# Shaping an antibody against a Paraburkholderia excisionase

The surface this antibody Fv covers on the excisionase of Paraburkholderia saeva consists of a helix rich in charged side chains, the loop that follows it, and neighboring strands. Because the structures are computed models, every outcome and effect on binding described here is a prediction rather than a measurement.

Target sequence: MSLNFRPVVWVTVEKAAELTGRSMDSFNHLVRDGRLVEGKHWKWSPDNRRHINLEAYDEWVETSSSKGSTRGRRPSMSAPTANE

Starting antibody: VH: EVQLQESGPSLVKPSQTLSLTCSVTGDSITYNYWSWIRKFPGNKLEYMGYIHVSGGASYHPSLKSRISITRDTSKNQYYLQLNSVTTEDTATYYCASDLNPVWGAGTTVTVSS VL: DIVLTQSPATLSVTPGDSVSLSCRASQSIINNLHWYQQKSHESPRLLIKYISTRASGIPSRFSGSGSGTDFTLSINSVETEDFGMYFCQQLSADSATFGGGTKLEIK

Computed backbone of the complex, before any changes:
């Protein structure tokens, strides 16, 4: 396979999931929780699709997390299965 | 332009199941979260739950034992089922897109004998 | 679960007044606090997202501020079309809560 790659800044959430191994729902949870900042890490395209800035996302991954536990009480126990 | 429209019965008897449909046009329901919210007499809002991009759902803890939110992607619709209703479930029910200004017009459901 | 307490419950004002509506959270909120307006016989309308960002089409007289547990919606020079209910909302993947609302009414 012979592909010429150029850097891209914004990719759809679907492509971001493919490239990072994080599910689409996992990205959308980060957005809903305010962990990713609109305009910096994500935005709506003009056709209403959520896009991720891969470079900003990679920088976000490298930050130290003070959120040491995910054991906070969840309001719903019918959350999606963990093995997507 | 994204539009959401609720449909279903306006009157349901106690102990029955309330079933509502949200029809979505102008966007695919597979690319966002979609929610059900209700407004009680007295202007109190309750976020009932939402459906995930993967098709699973998350629910308010107080409703968990009797609520179901599902979808049909071929019809671009998602659904609310609320089992074992009482008069305290009388409310206006809205469907809404997540993190987004788009809401349906709402449908008023009365639970009465 | 996060409880959002809005005050006052009712705010009576004359058009042209500037007002502030309070939302207090029972736990610290990072930034996923949003504000909605609901006029009589209408669906809720998103005003402010993520504490301080106006939603598309929202007039500049609306602004949001706050951090931690204390949040404020400000309306500079209330107009007659602004009367109605105002709700704050905390929204996360595993929790979603509305405040009890503030009714903005004509004096």
């Amino acid at each position: 396979m012979s592909l010429n790659f150029r850097p891209v800044v914004w990719v759809t959430v679907e492509k971001a999931a493919e490239l990072t191994g994080r599910s689409m729902d996992s990205f959308n949870h980060l957005v809903r929780d305010g962990r990713l900042v609109e305009g910096k890490h994500w935005k709506w395209s003009p056709d209403n699709r959520r896009h991720i800035n891969l470079e900003a996302y990679d920088e976000w991954v490298e930050t130290s997390s003070s959120k040491g536990s995910t054991r906070g009480r969840r309001p719903s126990m019918s959350a999606p299965t963990a093995n997507e | 332009e994204v539009q959401l429209q609720e449909s279903g019965p306006s009157l349901v008897k106690p102990s029955q199941t309330l079933s509502l449909t949200c029809s979505v046009t102008g966007d695919s329901i597979t690319y966002n979260y979609w929610s059900w919210i209700r407004k009680f007499p007295g202007n109190k809002l309750e976020y009932m739950g939402y459906i995930h991009v993967s098709g699973g759902a998350s629910y308010h803890p107080s409703l968990k034992s009797r609520i179901s939110i599902t979808r049909d992607t071929s019809k671009n619709q998602y659904y609310l089922q609320l089992n074992s209703v009482t008069t305290e479930d009388t409310a206006t029910y809205y469907c809404a897109s997540d993190l987004n200004p788009v809401w349906g017009a709402g449908t008023t459901v009365t639970v009465s004998s | 679960d996060i409880v959002l307490t809005q005050s006052p419950a009712t705010l009576s004002v004359t058009p042209g007044d500037s007002v502030s509506l309070s939302c207090r959270a029972s736990q610290s909120i990072i930034n996923n606090l949003h504000w909605y307006q609901q006029k009589s016989h209408e669906s809720p309308r998103l005003l402010i997202k993520y504490i301080s960002t106006r939603a598309s089409g929202i007039p500049s007289r609306f602004s949001g501020s706050g951090s931690g547990t204390d949040f404020t919606l400000s309306i500079n020079s209330v107009e007659t079309e602004d009367f109605g209910m105002y709700f704050c909302q905390q929204l996360s993947a595993d929790s979603a809560t509305f405040g009890g609302g503030t009714k903005l009414e004509i004096k």

Antibody residues are marked HC for the heavy chain or LC for the light chain, and unmarked residues belong to the target. Numbering runs sequentially along each chain and follows no antibody scheme. Each variant is made from the current lead, initially the starting antibody, and compared with it.

## The end of the helix

What does HC Asp98Thr/LC Tyr50Asp/LC Ser92Leu do? HC Asp98 forms a salt bridge with target Arg32, which the LC Ser92 backbone also hydrogen-bonds, while LC Tyr50 bonds to the Val31 backbone and rests on Gly34 and Trp42. The variant ranks far lower, and no reliable pose emerges. Losing both a charge pair and an aromatic surface may be the cause.

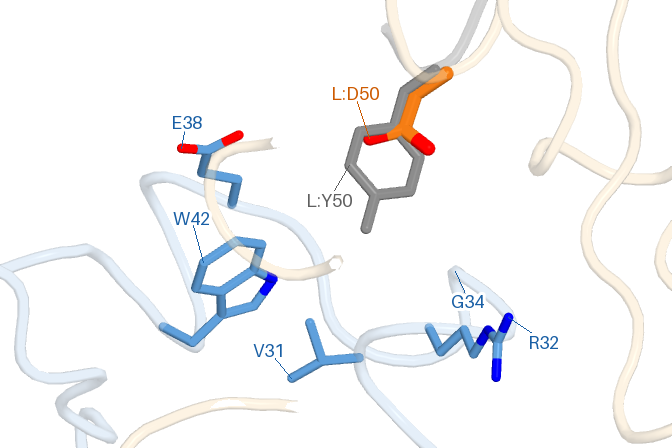
LC Tyr50Asp is overlaid on the lead's pose near Val31, Gly34 and Trp42, with the old side chain gray, the new one orange and target residues blue. These views use one predicted model apiece and draw its polar contacts as dashes; the text counts only contacts that most of the models share.

Does HC Leu99Met matter, given that the leucine lies against Val31 and Arg32? The ranking is about the same, so the lead stays. Methionine touches Arg32 but not Val31, suggesting that either hydrophobic side chain serves here.

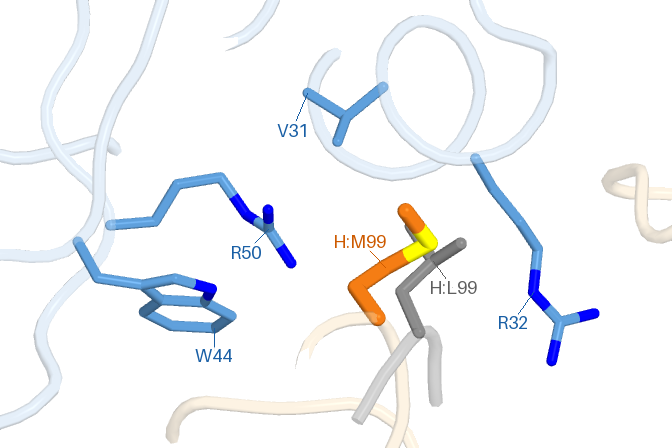
HC Leu99Met appears with Val31, Arg32, Trp44 and Arg50.

What about LC Tyr50Phe, which removes the hydroxyl that bonds to the Val31 backbone? It ranks roughly level and is not kept. The ring still covers Gly34 and Trp42, and HC residues 57 to 59 pick up contacts with the target's tail. The hydroxyl seems dispensable, unless those contacts offset its loss.

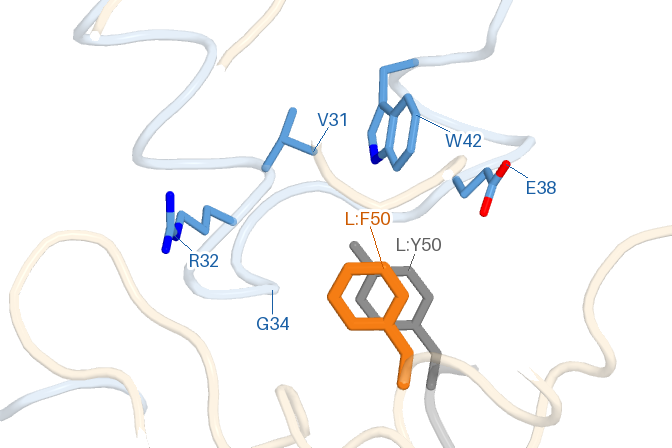
LC Tyr50Phe is shown beside Val31, Gly34 and Trp42.

How does HC His52Asp/HC Asp98Tyr/LC Asn31His fare? HC His52 touches Asp25 and Pro80, HC Asp98 pairs with Arg32, and LC Asn31 bonds to the Gly34 backbone. This combination ranks far lower and cannot be placed with confidence. Plausibly, an acid beside Asp25 is repelled, while tyrosine cannot replace the salt bridge.

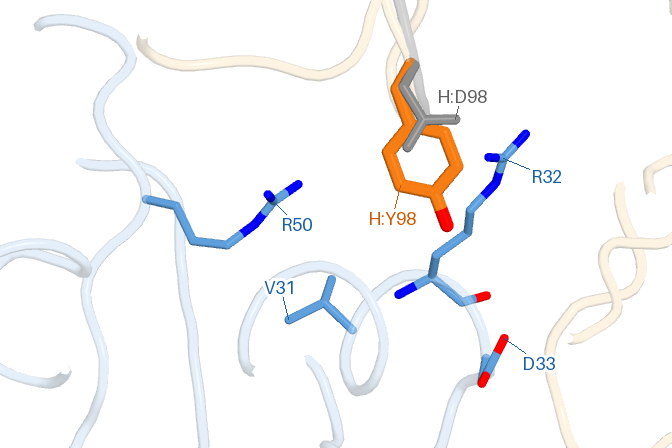
HC Asp98Tyr is laid onto the lead's pose among Val31, Arg32, Asp33 and Arg50.

## Along the helix face

What follows from HC Val53His, where the valine touches Met24 and its backbone bonds to Asp25? The variant ranks lower. Histidine hydrogen-bonds to Asp25 and Asn28, but the pose shifts, and HC Tyr33 and HC Ser54 lose backbone-mediated bonds with Asp25. The larger side chain apparently makes its contacts at its neighbors' expense.

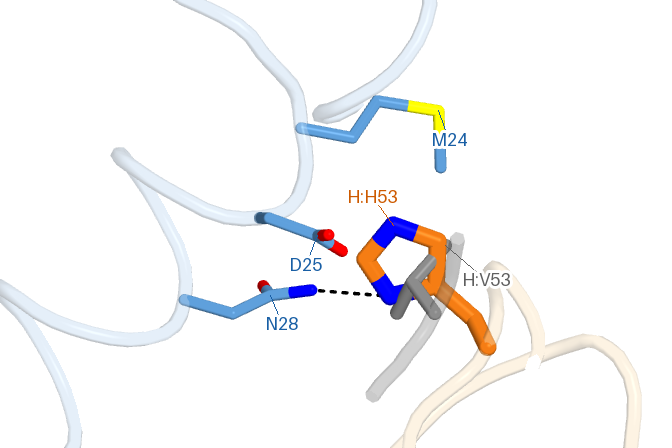
HC Val53His is drawn with Met24, Asp25 and Asn28.

Where does HC Ser54Gln/LC Ser92Asn/LC Ala93Pro land? HC Ser54 bonds to Asp25, the LC Ser92 backbone bonds to Arg32, and LC Ala93 touches His29 while its backbone bonds to Asp33. It lands far lower, with no dependable pose. Proline lacks a backbone NH and could distort its loop, and glutamine may be too long beside Asp25, but no edit is tested alone.

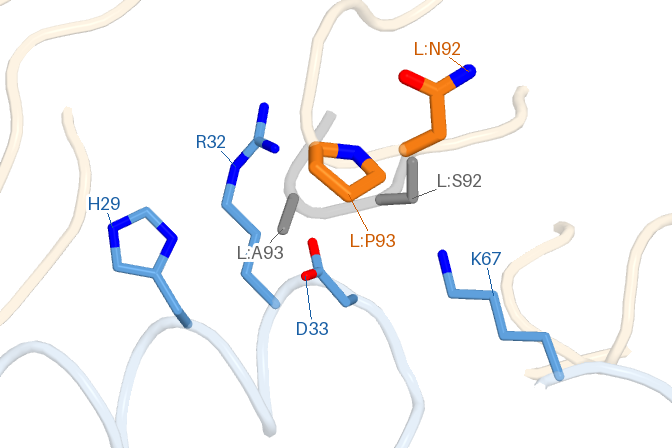
LC Ser92Asn/Ala93Pro appears near His29, Arg32 and Asp33.

What happens with HC Tyr31Gly/HC Asp98Glu/LC Leu91Tyr? HC Tyr31 leans on Arg49, while HC Asp98 and LC Leu91 both meet Arg32. The ranking is far lower and the placement uncertain. Glycine removes the ring from Arg49, and the larger replacements may crowd Arg32.

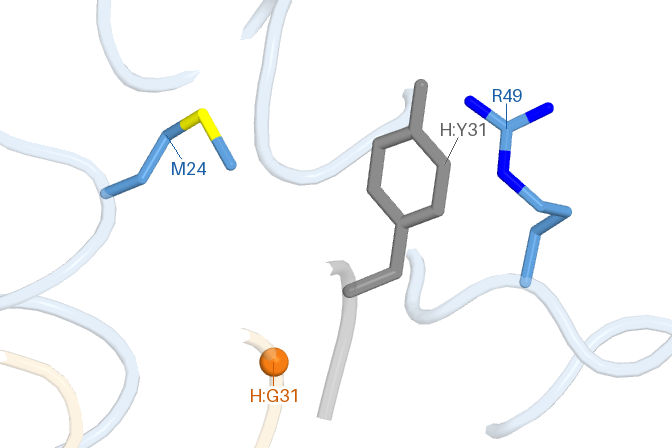
HC Tyr31Gly is shown with Met24 and Arg49.

Does LC Ser95Thr make a difference, when the serine has no steady contact with the target? It ranks higher and becomes the current lead. In a shifted pose, the threonine's backbone bonds to Arg32, and LC Asn32 bonds to that arginine's backbone. HC Tyr33 leaves His29 and the Asp25 backbone for the Met24 backbone and the Asp25 side chain. Since threonine's new bond uses its backbone, its branched side chain may help by shaping the loop.

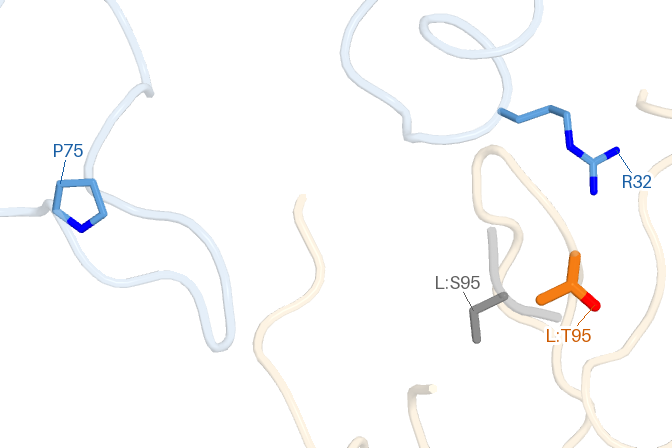
LC Ser95Thr appears with Arg32 and Pro75.

## Around Arg32 and the adjoining loop

What does HC Asp98Glu do alone, lengthening the acid that pairs with Arg32? It ranks lower. The salt bridge survives, but Asp25 loses bonds with HC Tyr33 and the HC Val53 backbone while gaining HC His52 as a partner. The extra methylene probably disturbs the fit along the helix, so reach seems to matter as well as charge.

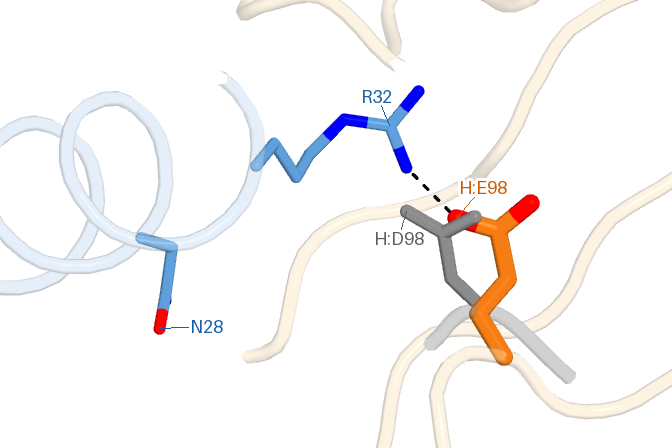
HC Asp98Glu is drawn beside Asn28 and Arg32.

How does the interface respond to HC Ser54Thr/LC Tyr50Arg/LC Ser92Asp? In the current lead, HC Ser54 bonds to Asp25, LC Tyr50 rests on Glu38, and the LC Ser92 backbone holds Arg32. The variant ranks far lower and yields no trustworthy pose. The new charges look complementary to Glu38 and Arg32, so the contacts do not explain the drop.

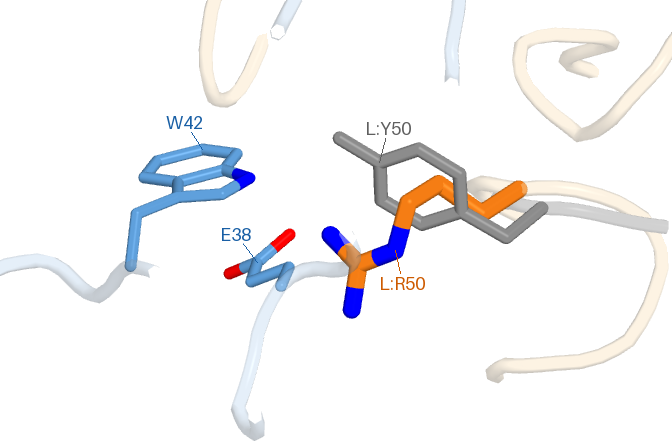
LC Tyr50Arg is overlaid on the lead's pose near Glu38 and Trp42.

And HC Tyr50Phe/HC Asp98Tyr/LC Tyr50Phe? HC Tyr50 lies against Arg32, HC Asp98 pairs with it, and LC Tyr50 touches Glu38. This ranks far lower, without a settled pose. LC Tyr50Phe is neutral in the starting antibody, so suspicion falls on the heavy-chain edits, especially the loss of the acid.

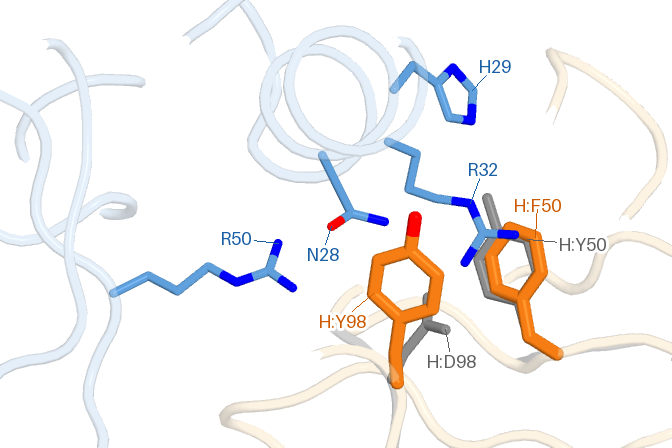
HC Tyr50Phe/Asp98Tyr is laid onto the lead's pose with Asn28, His29, Arg32 and Arg50.

## Between the helix and the strands

What comes of HC Leu99Met/LC Asn31Arg/LC Ser92Thr? HC Leu99 touches Val31 and Arg32, LC Asn31 bonds to the Gly34 backbone, and the LC Ser92 backbone bonds to Arg32. Ranking higher, this variant takes over as the current lead. HC Met99 settles on Trp44 and Asn48, and HC Asn32 gains a bond to the Asn48 backbone. LC Arg31 keeps hold of Gly34 and reaches Val37, while LC Thr92 preserves the bond to Arg32. Broader coverage is a likely reason, though no single edit can claim it.

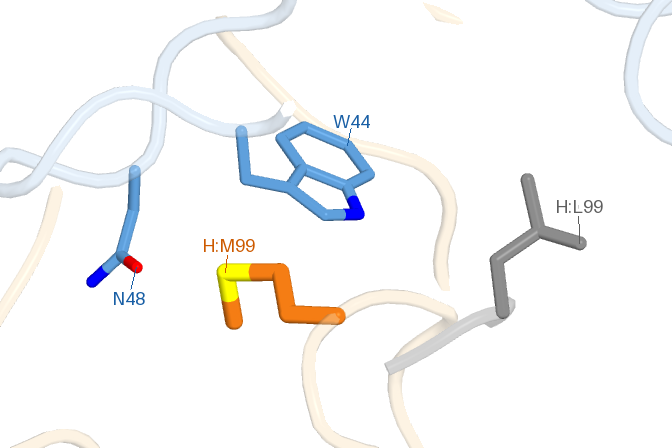
HC Leu99Met appears with Trp44 and Asn48, the previous binder laid onto the new pose.

What is the effect of HC Asn32His/LC Arg54Leu/LC Ala96Ser? HC Asn32 touches Trp44 and bonds to the Asn48 backbone, LC Arg54 has no lasting target contact, and LC Ala96 only grazes Arg32. The result ranks far lower, and its pose is unresolved. Histidine might fit poorly in this setting, or the light-chain edits might act indirectly; the contacts cannot decide.

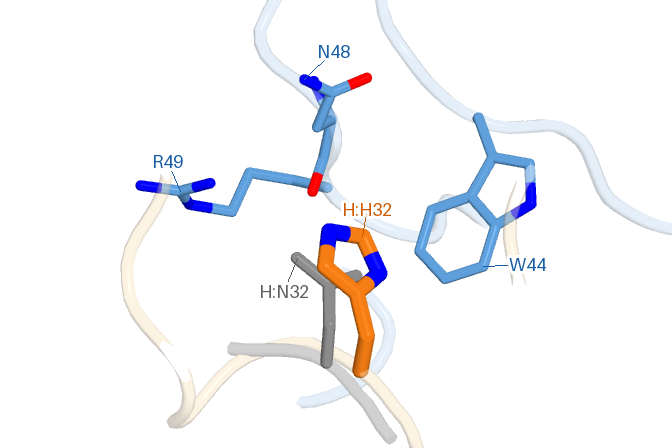
HC Asn32His is overlaid on the lead's pose by Trp44, Asn48 and Arg49.

How does HC Tyr33Gln compare, replacing a residue that bonds to the Met24 backbone and rests on Asn28? It ranks about even, leaving the lead unchanged. Glutamine bonds to Asn28, and the HC Ser54 backbone bonds to Asp25. However, HC Met99 moves from the strands to Val31 and Arg32, and HC Asn32 loses its Asn48 bond. Gains and losses appear to cancel.

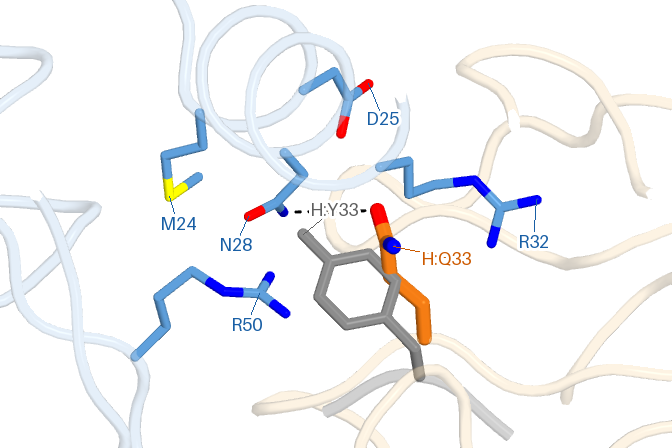
HC Tyr33Gln is shown with Met24, Asp25 and Asn28.

Where does HC Asn32His/HC Tyr33Asp/LC Ala96Ser stand? HC Asn32 meets Trp44 and Asn48, HC Tyr33 meets Met24 and Asn28, and LC Ala96 brushes Arg32. It ranks higher and is carried forward as the current lead. HC His32 lies against Trp44 and Asn48 and keeps the backbone bond, while LC Ser96 remains marginal. HC Asp98 switches its salt bridge from Arg32 to Arg50 and touches Trp44. The HC Ser54 backbone gains a bond to Asp25, though some light-chain bonds to Arg32 and Asp33 disappear.

A closer fit to the strands may outweigh the like charges of HC Asp33 and target Asp25. The earlier variant sharing HC Asn32His/LC Ala96Ser ranks far lower, which suggests that LC Arg54Leu is harmful or that the histidine needs the change next door.

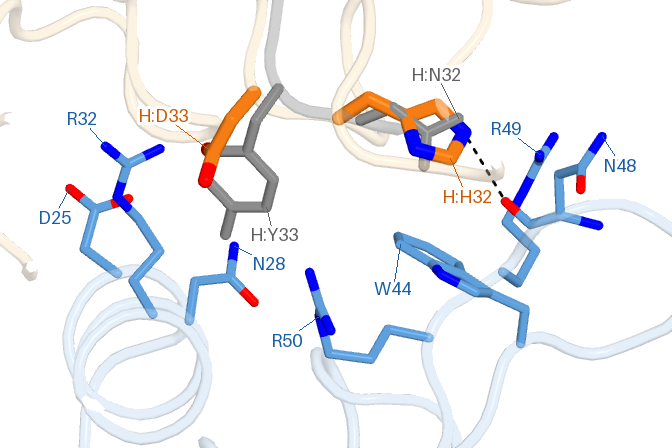
HC Asn32His/Tyr33Asp is drawn with Asp25, Arg32, Trp44, Asn48 and Arg50.

## The light-chain side and its neighbors

What does HC Tyr31Leu/HC Asp98Asn/LC Arg31Thr bring? HC Tyr31 rests on Arg49, HC Asp98 touches Trp44 and pairs with Arg50, and LC Arg31 spans Gly34 and Val37. It ranks lower. Leucine still meets Arg49, asparagine Trp44 and threonine Gly34, but the pose shifts, and the Arg50 salt bridge and Val37 contact vanish. New heavy-chain bonds to His29 and Asp25 seemingly fail to compensate.

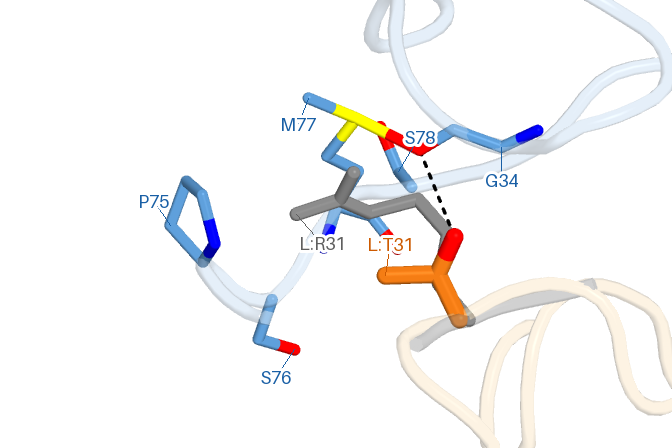
LC Arg31Thr appears with Gly34 and Pro75 through Ser78, the previous binder laid onto the new pose.

How about LC Arg31Trp/Lys49Asn/Ala93Gln? LC Arg31 covers Gly34 and Val37, LC Lys49 forms a salt bridge with Glu38, and LC Ala93 contacts His29 and Asp33. This variant comes out lower than the lead. Tryptophan and glutamine retain their predecessors' contacts, but asparagine scarcely reaches Glu38. The lost charge pair is the likeliest cause, although it is not isolated.

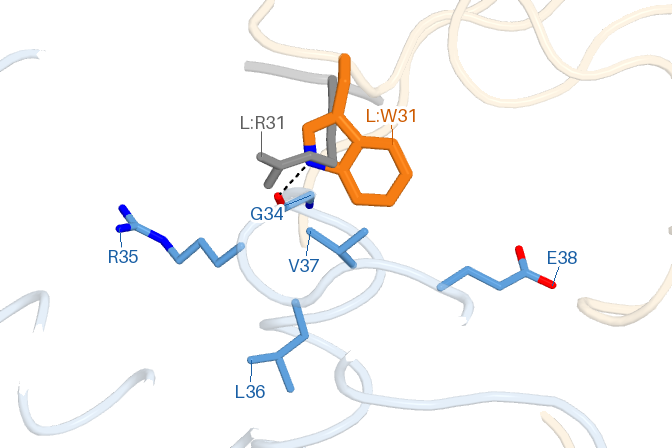
LC Arg31Trp is shown along the loop from Gly34 to Glu38.

Does LC Leu91Phe change anything where leucine presses against Arg32? The ranking barely moves, and the lead is retained. Phenylalanine makes the same contact, so the ring seems to offer no advantage.

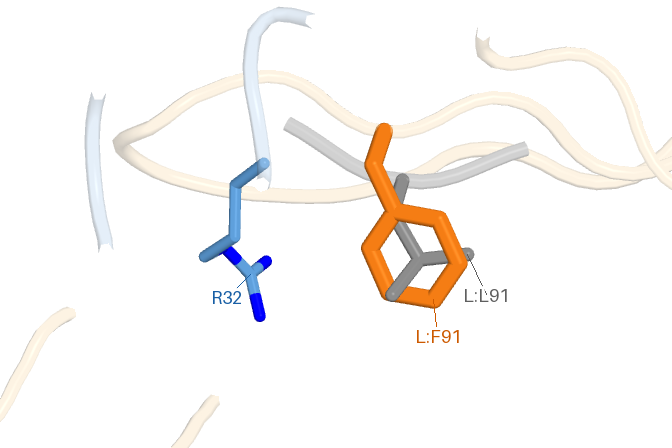
LC Leu91Phe appears beside Arg32.

## The whole interface

The best design overall carries HC Asn32His/Tyr33Asp/Leu99Met and LC Asn31Arg/Ser92Thr/Ser95Thr/Ala96Ser. It ranks far higher than the starting antibody, and its interface is predicted with confidence.

Its sequence: VH: EVQLQESGPSLVKPSQTLSLTCSVTGDSITYHDWSWIRKFPGNKLEYMGYIHVSGGASYHPSLKSRISITRDTSKNQYYLQLNSVTTEDTATYYCASDMNPVWGAGTTVTVSS VL: DIVLTQSPATLSVTPGDSVSLSCRASQSIIRNLHWYQQKSHESPRLLIKYISTRASGIPSRFSGSGSGTDFTLSINSVETEDFGMYFCQQLTADTSTFGGGTKLEIK

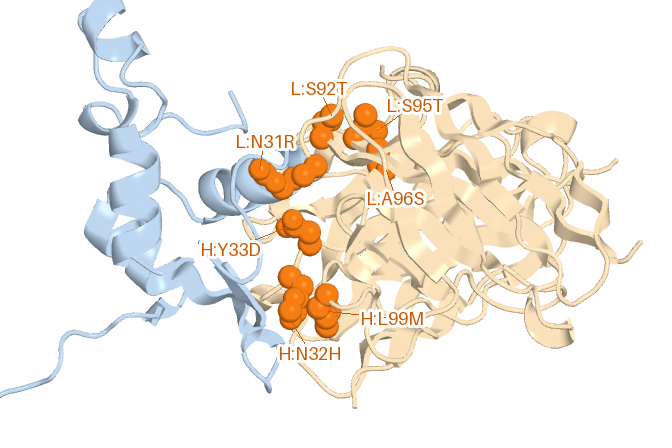
The whole final complex shows the target in pale blue and the antibody in pale orange, with side chains that differ from the start as orange spheres.

What does this target want from a binder? The predictions favor surrounding Arg32 with packing from HC Tyr50 and a hydrophobic residue at LC 91, plus hydrogen bonds from HC Tyr47 and the backbones of LC Thr92 and LC Thr95. Of the retained edits, only LC Ser95Thr shows a benefit alone. Near Met24 and Asp25, the models favor compact residues such as HC Val53 and HC Ser54.

On the strands, the favored arrangement puts HC His32 and HC Met99 against Trp44 and Asn48, with the acid of HC Asp27 and the ring of HC Tyr31 at Arg49. The target's loop appears to suit a long side chain at LC 31 that reaches Val37, and a positive charge at LC 49 opposite Glu38.

The predictions also favor a short acid at HC 98, paired with Arg32 or Arg50: every variant replacing this aspartate ranks lower, even glutamate alone. They argue against histidine at HC 53 and, less directly, against proline at LC 93 or giving up the Glu38 salt bridge.